Tuning a nanobody against the small subunit of exodeoxyribonuclease VII

The target was the small subunit of a bacterial exodeoxyribonuclease VII, an enzyme that degrades single-stranded DNA. The site covered two helical stretches and the loop at the start of the chain. One stretch was rich in lysine, while the other carried a cluster of glutamates.

Target sequence: MKEKESLASKIRKLEKIVDKLGQNPEIEEALELYETGVKTATSIRKYLESAQTKIRVLTADGEKTVEADKLGRKE

Starting nanobody, 126 residues: EVQLVESGGGLVQAGDSLRLSCTASGRTAALVYLAWFRQAPGKEREFVSVIDLLGGTTDYADSVRGRFSISADSAKNTVYLQMNSLKPEDTAVYYCAVTRNPDYSLPIREDVYDHWGQGTQVTVSS

The predicted pose of the binder on its target:
């Protein structure tokens, strides 16, 4: 089971990649850094989407309570 | 391509310390993780330690935690494994391995690593 990387760690990783790209690497290394950067940015986006989904589930639990009240008043 | 060379192995007594080095050459800028694995005679290769070359975090197998320390010198493209309080059960061939795949956090599985050194022997006598 792989351990999930923290958001702060992912951001530090992306920052280091950007810094390395700014040091004018050879074209092949630049392409590898770019690929790693895209993967890291995608991982950050997925992390944020997962966190937003947990917030929506908590809100939906409250909304389900309201929906249950609504259903209990159903005509 | 990347090449890895381990060094620093040898024969020591129980309780001694050794420092292993793993020096990377070639296209090293996009390396993400470097890990040490070890293989004792007749056993499967097992994880020892890993460092995030970009983010700086580390992890260790429980059997070595508190005794081993992993660190990096990016100027020399070298990662060190400081092994203190060595025990006979630490006797093994030690391998360094790297991956460019950032999708895992401090990966401990050997199948994540795509480039391997040839290994250095560590022998700890009692």
């Amino acid at each position: 089971m792989k351990e999930k990387e923290s958001l702060a760690s992912k951001i530090r990783k992306l920052e280091k990649i950007v810094d390395k790209l700014g040091q004018n690497p050879e074209i092949e290394e630049a392409l590898e850094l770019y690929e790693t950067g895209v993967k890291t940015a995608t991982s950050i986006r997925k992390y944020l989407e997962s966190a937003q989904t947990k917030i929506r589930v908590l809100t939906a639990d409250g909304e389900k309570t309201v929906e249950a009240d609504k259903l209990g008043r159903k005509e | 391509e990347v090449q890895l060379v381990e060094s620093g192995g040898g024969l020591v007594q129980a309780g001694d310390s050794l420092r292993l080095s793993c020096t990377a050459s070639g296209r090293t800028a996009a390396l993400v993780y470097l890990a040490w694995f070890r293989q004792a005679p007749g056993k499967e290769r097992e994880f020892v330690s890993v460092i995030d070359l970009l983010g700086g975090t580390t992890d260790y197998a429980d059997s070595v935690r508190g005794r081993f320390s992993i660190s990096a010198d990016s100027a020399k493209n070298t990662v060190y494994l400081q092994m203190n309080s060595l025990k006979p059960e630490d006797t093994a061939v030690y391998y360094c391995a790297v991956t460019r795949n950032p999708d895992y956090s401090l990966p401990i599985r050997e199948d994540v690593y795509d480039h391997w050194g040839q290994g250095t022997q560590v022998t700890v006598s009692s």

Residues are numbered sequentially along each chain, not by an antibody scheme. All structures, and every gain, loss or tie in binding, were predicted computationally rather than measured. Each mutant was made from, and compared with, the parent sequence, meaning the best design up to that point.

Mutant 1. D52W put a tryptophan in CDR2, replacing an aspartate that formed a salt bridge with target K13 and lay near the like charge of target E5. The calculation disfavored it. No reliable binding arrangement emerged, so the new contacts were unknown. Any relief from the repulsion by E5 was probably outweighed by losing the salt bridge and having to fit a large ring.

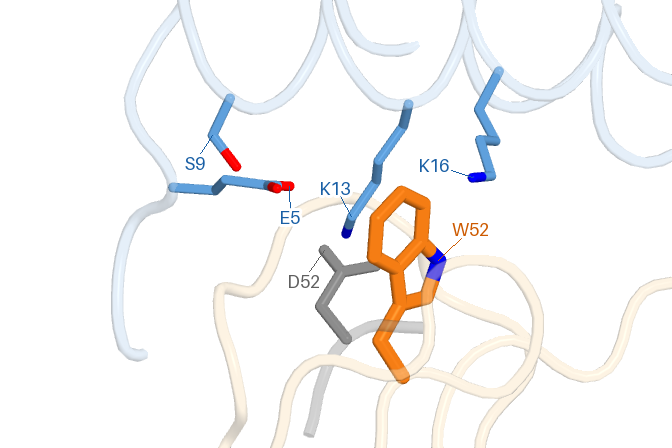
D52W near target E5, S9, K13 and K16, with the old side chain in gray, the new one in orange and the target's residues in blue. Dashes in these pictures mark polar contacts in a single prediction; the description keeps to bonds found in a majority of the models.

Mutant 2. T28R changed a CDR1 threonine whose backbone was hydrogen-bonded to target E29. This was a poorer predicted binder, and the model could not place it with confidence. Arginine beside glutamate looks attractive, but the existing bond did not use the side chain. Threonine may have helped hold the loop in the shape that bond required.

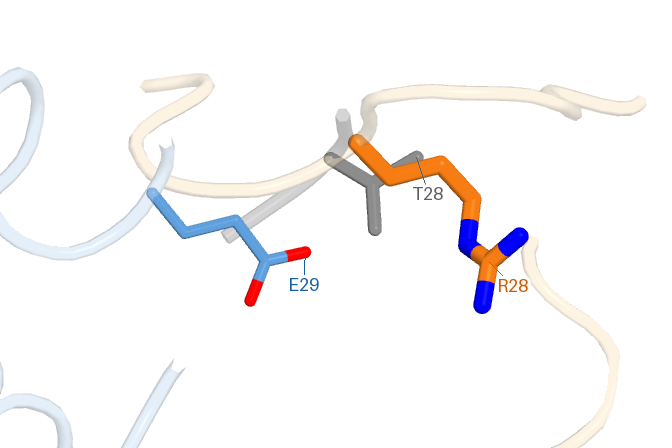
T28R beside target E29.

Mutant 3. L54Y exchanged a CDR2 leucine that rested against target K13, K16, I17 and K20. The mutation was predicted to be harmful, and left the nanobody's position uncertain. Lysines have long hydrocarbon stems, which together with an isoleucine can make a greasy seat for leucine. A longer, flatter tyrosine may not have fitted it.

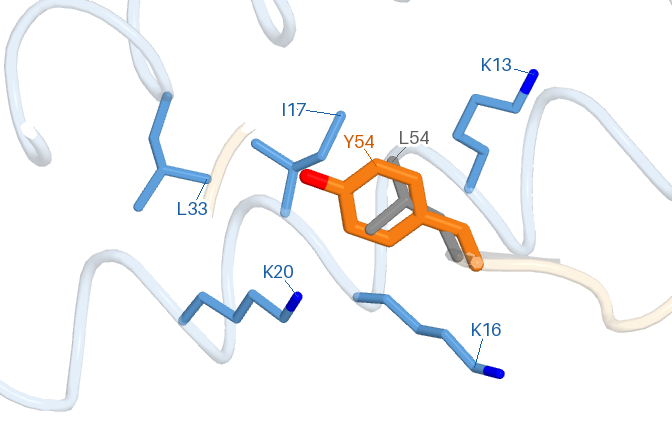
L54Y among target K13, K16, I17, K20 and L33.

Mutant 4. V112I added one carbon to a CDR3 valine that had no lasting contact with the target. The calculation favored the change, and it joined the parent sequence. The isoleucine made no steady contact either, but nanobody I108 now touched target M1, while nanobody L54 lost touch with target K20. The effect was presumably indirect, perhaps through a shift in how CDR3 sat against the body of the nanobody.

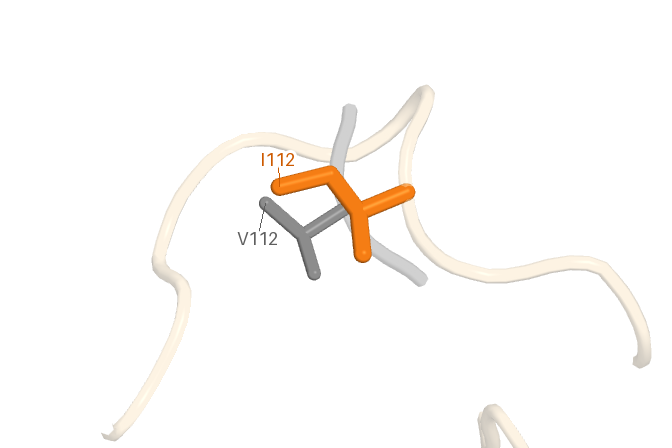
V112I, with no target residue close enough to be drawn.

Mutant 5. S105K replaced a CDR3 serine that, in the new parent, touched target E3 and hydrogen-bonded to it. The result was a much poorer predicted binder with no trustworthy model of the complex. Although lysine could in principle pair with the glutamate, a short hydrogen bond may have left too little room for so long a side chain.

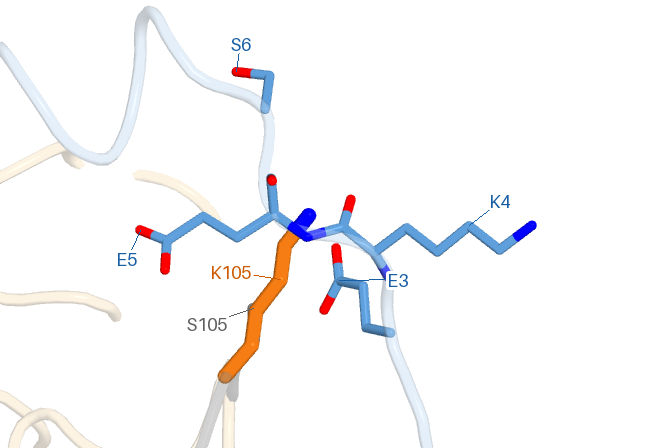
S105K laid onto the earlier design's pose, near target E3, K4, E5 and S6.

Mutant 6. A29Y enlarged a CDR1 alanine that nestled against target E29 and L33, with backbone hydrogen bonds to target K20 and E29. It was strongly disfavored by the calculation, which found no convincing way to dock it. A backbone bonded to both helical stretches has to lie close to them, and a tyrosine ring probably prevented that approach.

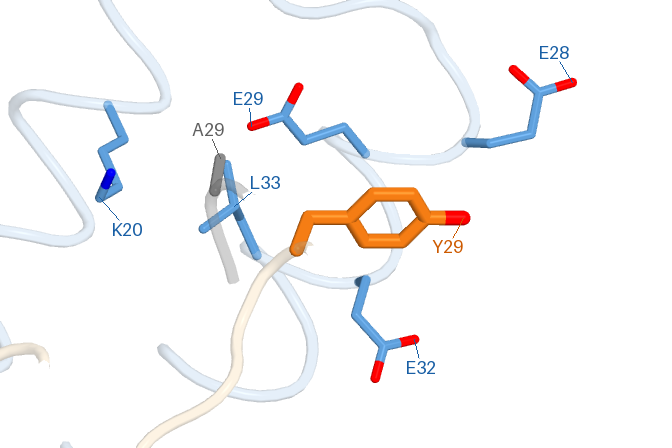
A29Y with target K20, E28, E29, E32 and L33.

Mutant 7. R27G removed the side chain of a CDR1 arginine that lay across target E28, E29 and E32 and formed salt bridges with E28 and E32. This was predicted to be very harmful, and the binding mode became unclear. The likely cost was the loss of a positive charge facing the acidic cluster, possibly compounded by a floppier loop.

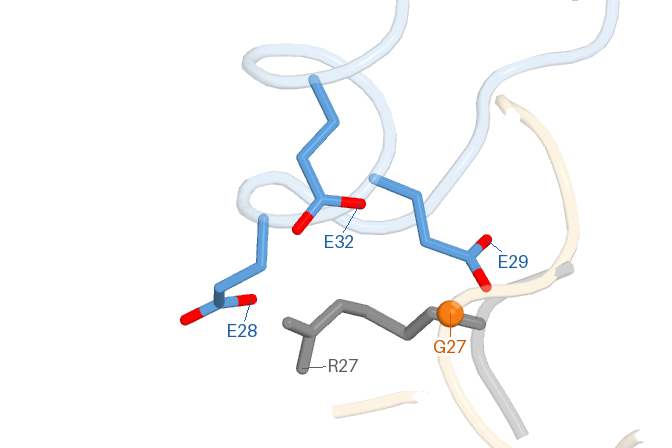
R27G facing target E28, E29 and E32.

Mutant 8. I108F put an aromatic ring in place of the CDR3 isoleucine that touched target M1. The mutant was a better predicted binder and became the parent sequence, keeping V112I. The phenylalanine itself had no consistent target contact in this model. Elsewhere, the backbones of nanobody G55 and P102 gained hydrogen bonds to target R12 and K13, respectively, and nanobody Y104 met target E5. Nanobody R27 lost its salt bridge to target E28. The ring may have helped by settling the loops into a better fit.

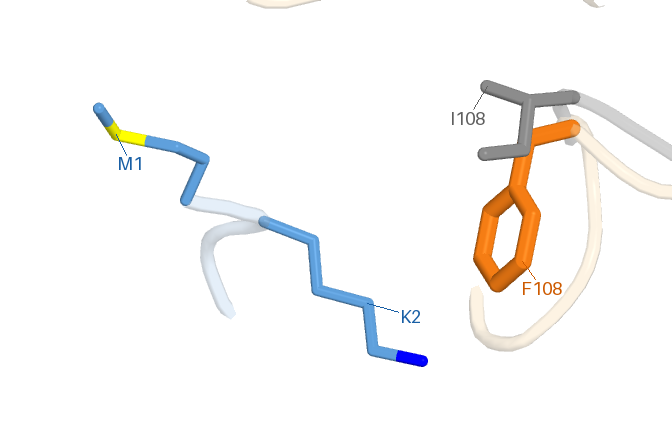
I108F near target M1 and K2.

Mutant 9. D52W was tried on this updated parent, where the aspartate still paired with target K13 and sat close to target E5. This time the calculation disfavored it heavily. Again there was no dependable structure, suggesting that the two CDR3 mutations had not made the salt bridge dispensable.

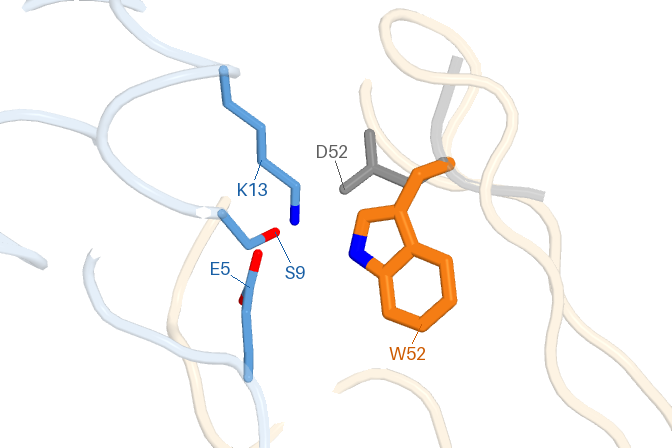
D52W with target E5, S9 and K13.

Mutant 10. R27Q substituted a neutral, polar glutamine for the arginine, which in this parent touched target E28, E29 and E32 and had a salt bridge to E32. Predicted binding fell sharply. The glutamine touched only E29, so a fairly long polar side chain apparently could not stand in for arginine's charge and reach.

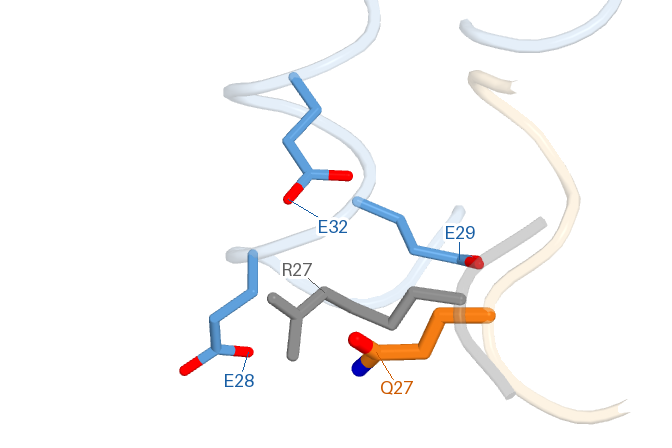
R27Q beside target E28, E29 and E32.

Mutant 11. Y33R replaced a CDR1 tyrosine that hydrogen-bonded to target K13. The mutation was predicted to do considerable harm, and the model settled on no clear orientation. A plausible explanation was that it removed a partner for the lysine and set a repelling positive charge beside it.

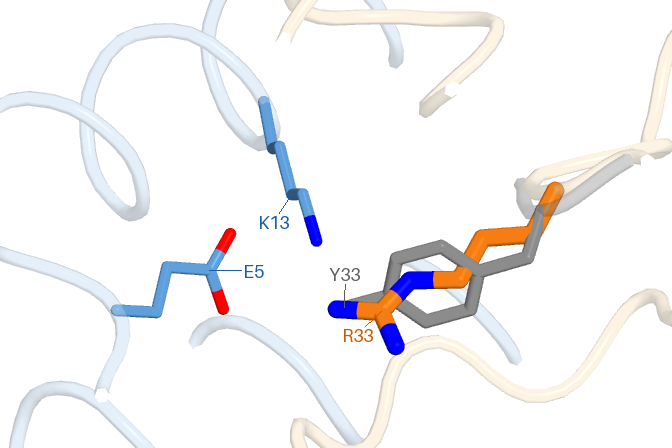
Y33R near target E5 and K13.

Mutant 12. R27S put a small serine where the arginine had spanned the three target glutamates and paired with E32. It was a far poorer predicted binder. The serine did hydrogen-bond to target E32, but that neutral bond seemed a weak substitute for a salt bridge and broad contact with the cluster.

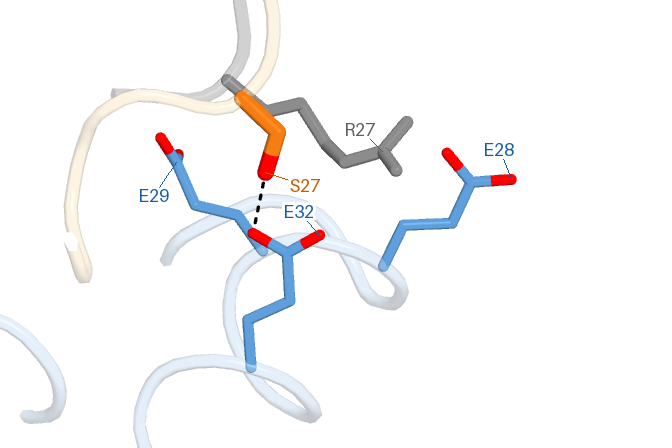
R27S with target E28, E29 and E32.

Mutant 13. R27G returned, now on the parent carrying I108F, and again removed the arginine's contacts with target E28, E29 and E32. The calculation strongly disfavored it, and the placement was once more unresolved. The contacts gained with I108F evidently could not compensate for the missing side chain.

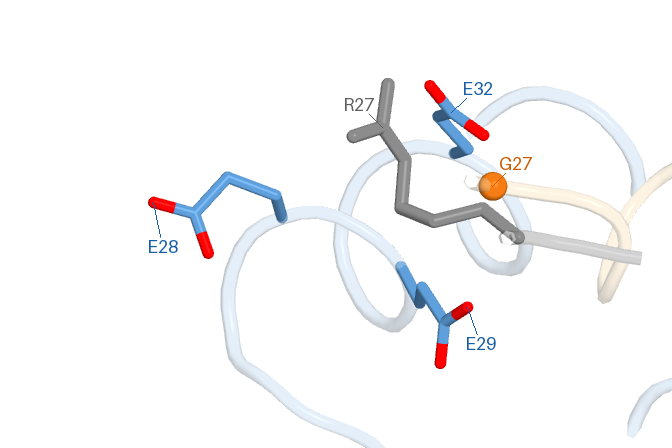
R27G opposite target E28, E29 and E32.

Mutant 14. D52N neutralized the aspartate that paired with target K13 near target E5, while barely changing its size. It was predicted to be very harmful. The asparagine still touched K13 but could form no salt bridge, and nanobody G55 lost its backbone hydrogen bond to target R12. With no extra bulk to blame, this pointed to the negative charge as what mattered at position 52.

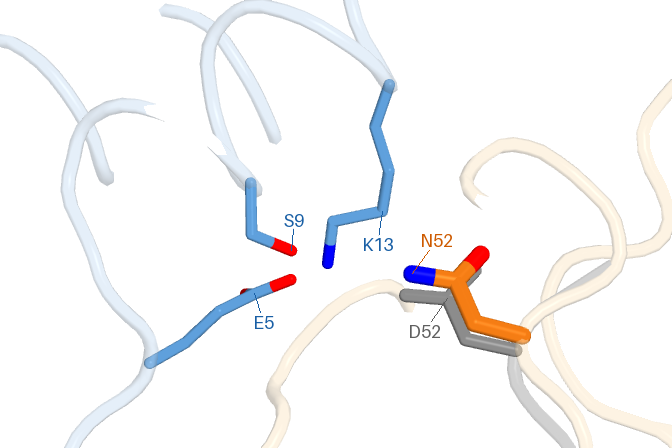
D52N near target E5, S9 and K13.

Mutant 15. P107A replaced a CDR3 proline that made no regular contact with the target. The change was predicted to be helpful and was carried forward. The alanine also stayed out of steady contact, and no other contacts were gained or lost, so the interface did not explain the gain. Removing proline's backbone constraint may have let the loop relax.

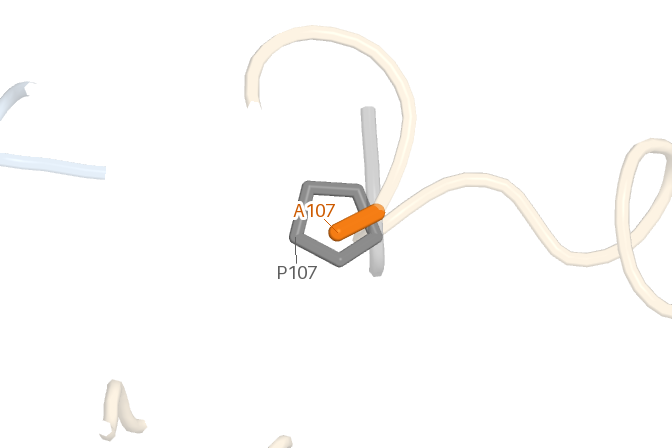
P107A, with no target residue near enough to show.

Mutant 16. R27Y offered a large aromatic side chain in place of the arginine, which now touched target E28 and E29 and kept its salt bridge to E32. The mutant was a much poorer predicted binder. Tyrosine preserved the contacts with E28 and E29 but not the bridge. Nanobody A29 also lost its backbone bond to target K20 and its close fit against target E29, and nanobody Y104 parted from target K4. As with the other neutral replacements, the missing charge was the likeliest cause.

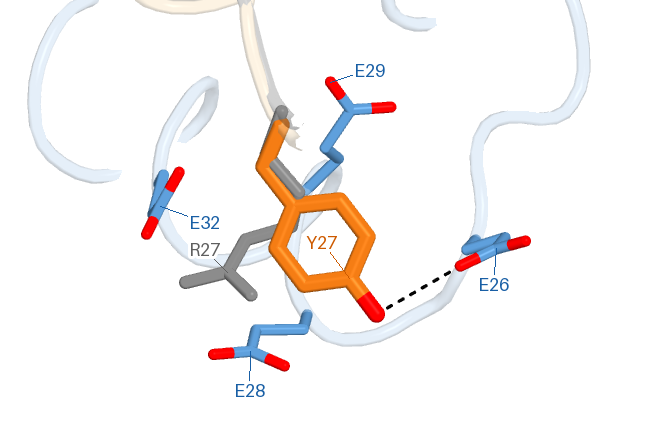
R27Y among target E26, E28, E29 and E32.

The best design overall was mutant 15, carrying P107A/I108F/V112I. It was a far better predicted binder than the starting nanobody, although its modelled interface was only moderately confident. In that model, nanobody F108 did touch target M1.

Final sequence: EVQLVESGGGLVQAGDSLRLSCTASGRTAALVYLAWFRQAPGKEREFVSVIDLLGGTTDYADSVRGRFSISADSAKNTVYLQMNSLKPEDTAVYYCAVTRNPDYSLAFREDIYDHWGQGTQVTVSS

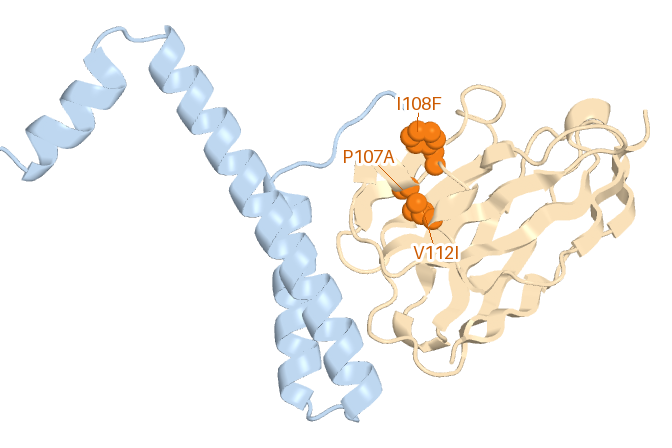
The whole final complex, with the target in pale blue, the nanobody in pale orange and the side chains that differ from the start as orange spheres.

For this target, the predictions favored a binder with a charged partner for each helical stretch. Nanobody R27 supplied a long, positive side chain for the acidic cluster around target E32, and nanobody R100, which was never mutated, formed another salt bridge to that glutamate. On the basic stretch, target K13 was best served by a compact negative side chain at nanobody position 52 and a hydrogen-bonding tyrosine at 33.

Around those pairs, the calculations preferred a close fit: threonine at nanobody position 28, a small alanine at 29, leucine at 54 against target I17 and the neighboring lysines, and a short serine at 105. They argued against neutralizing position 27 or 52, adding bulk at 29 or 54, and introducing long positive side chains at 28, 33 or 105. The predicted gains all came from nonpolar substitutions at CDR3 positions 107, 108 and 112, which had little direct contact with the target and probably helped by adjusting the loop while the main contacts stayed in place.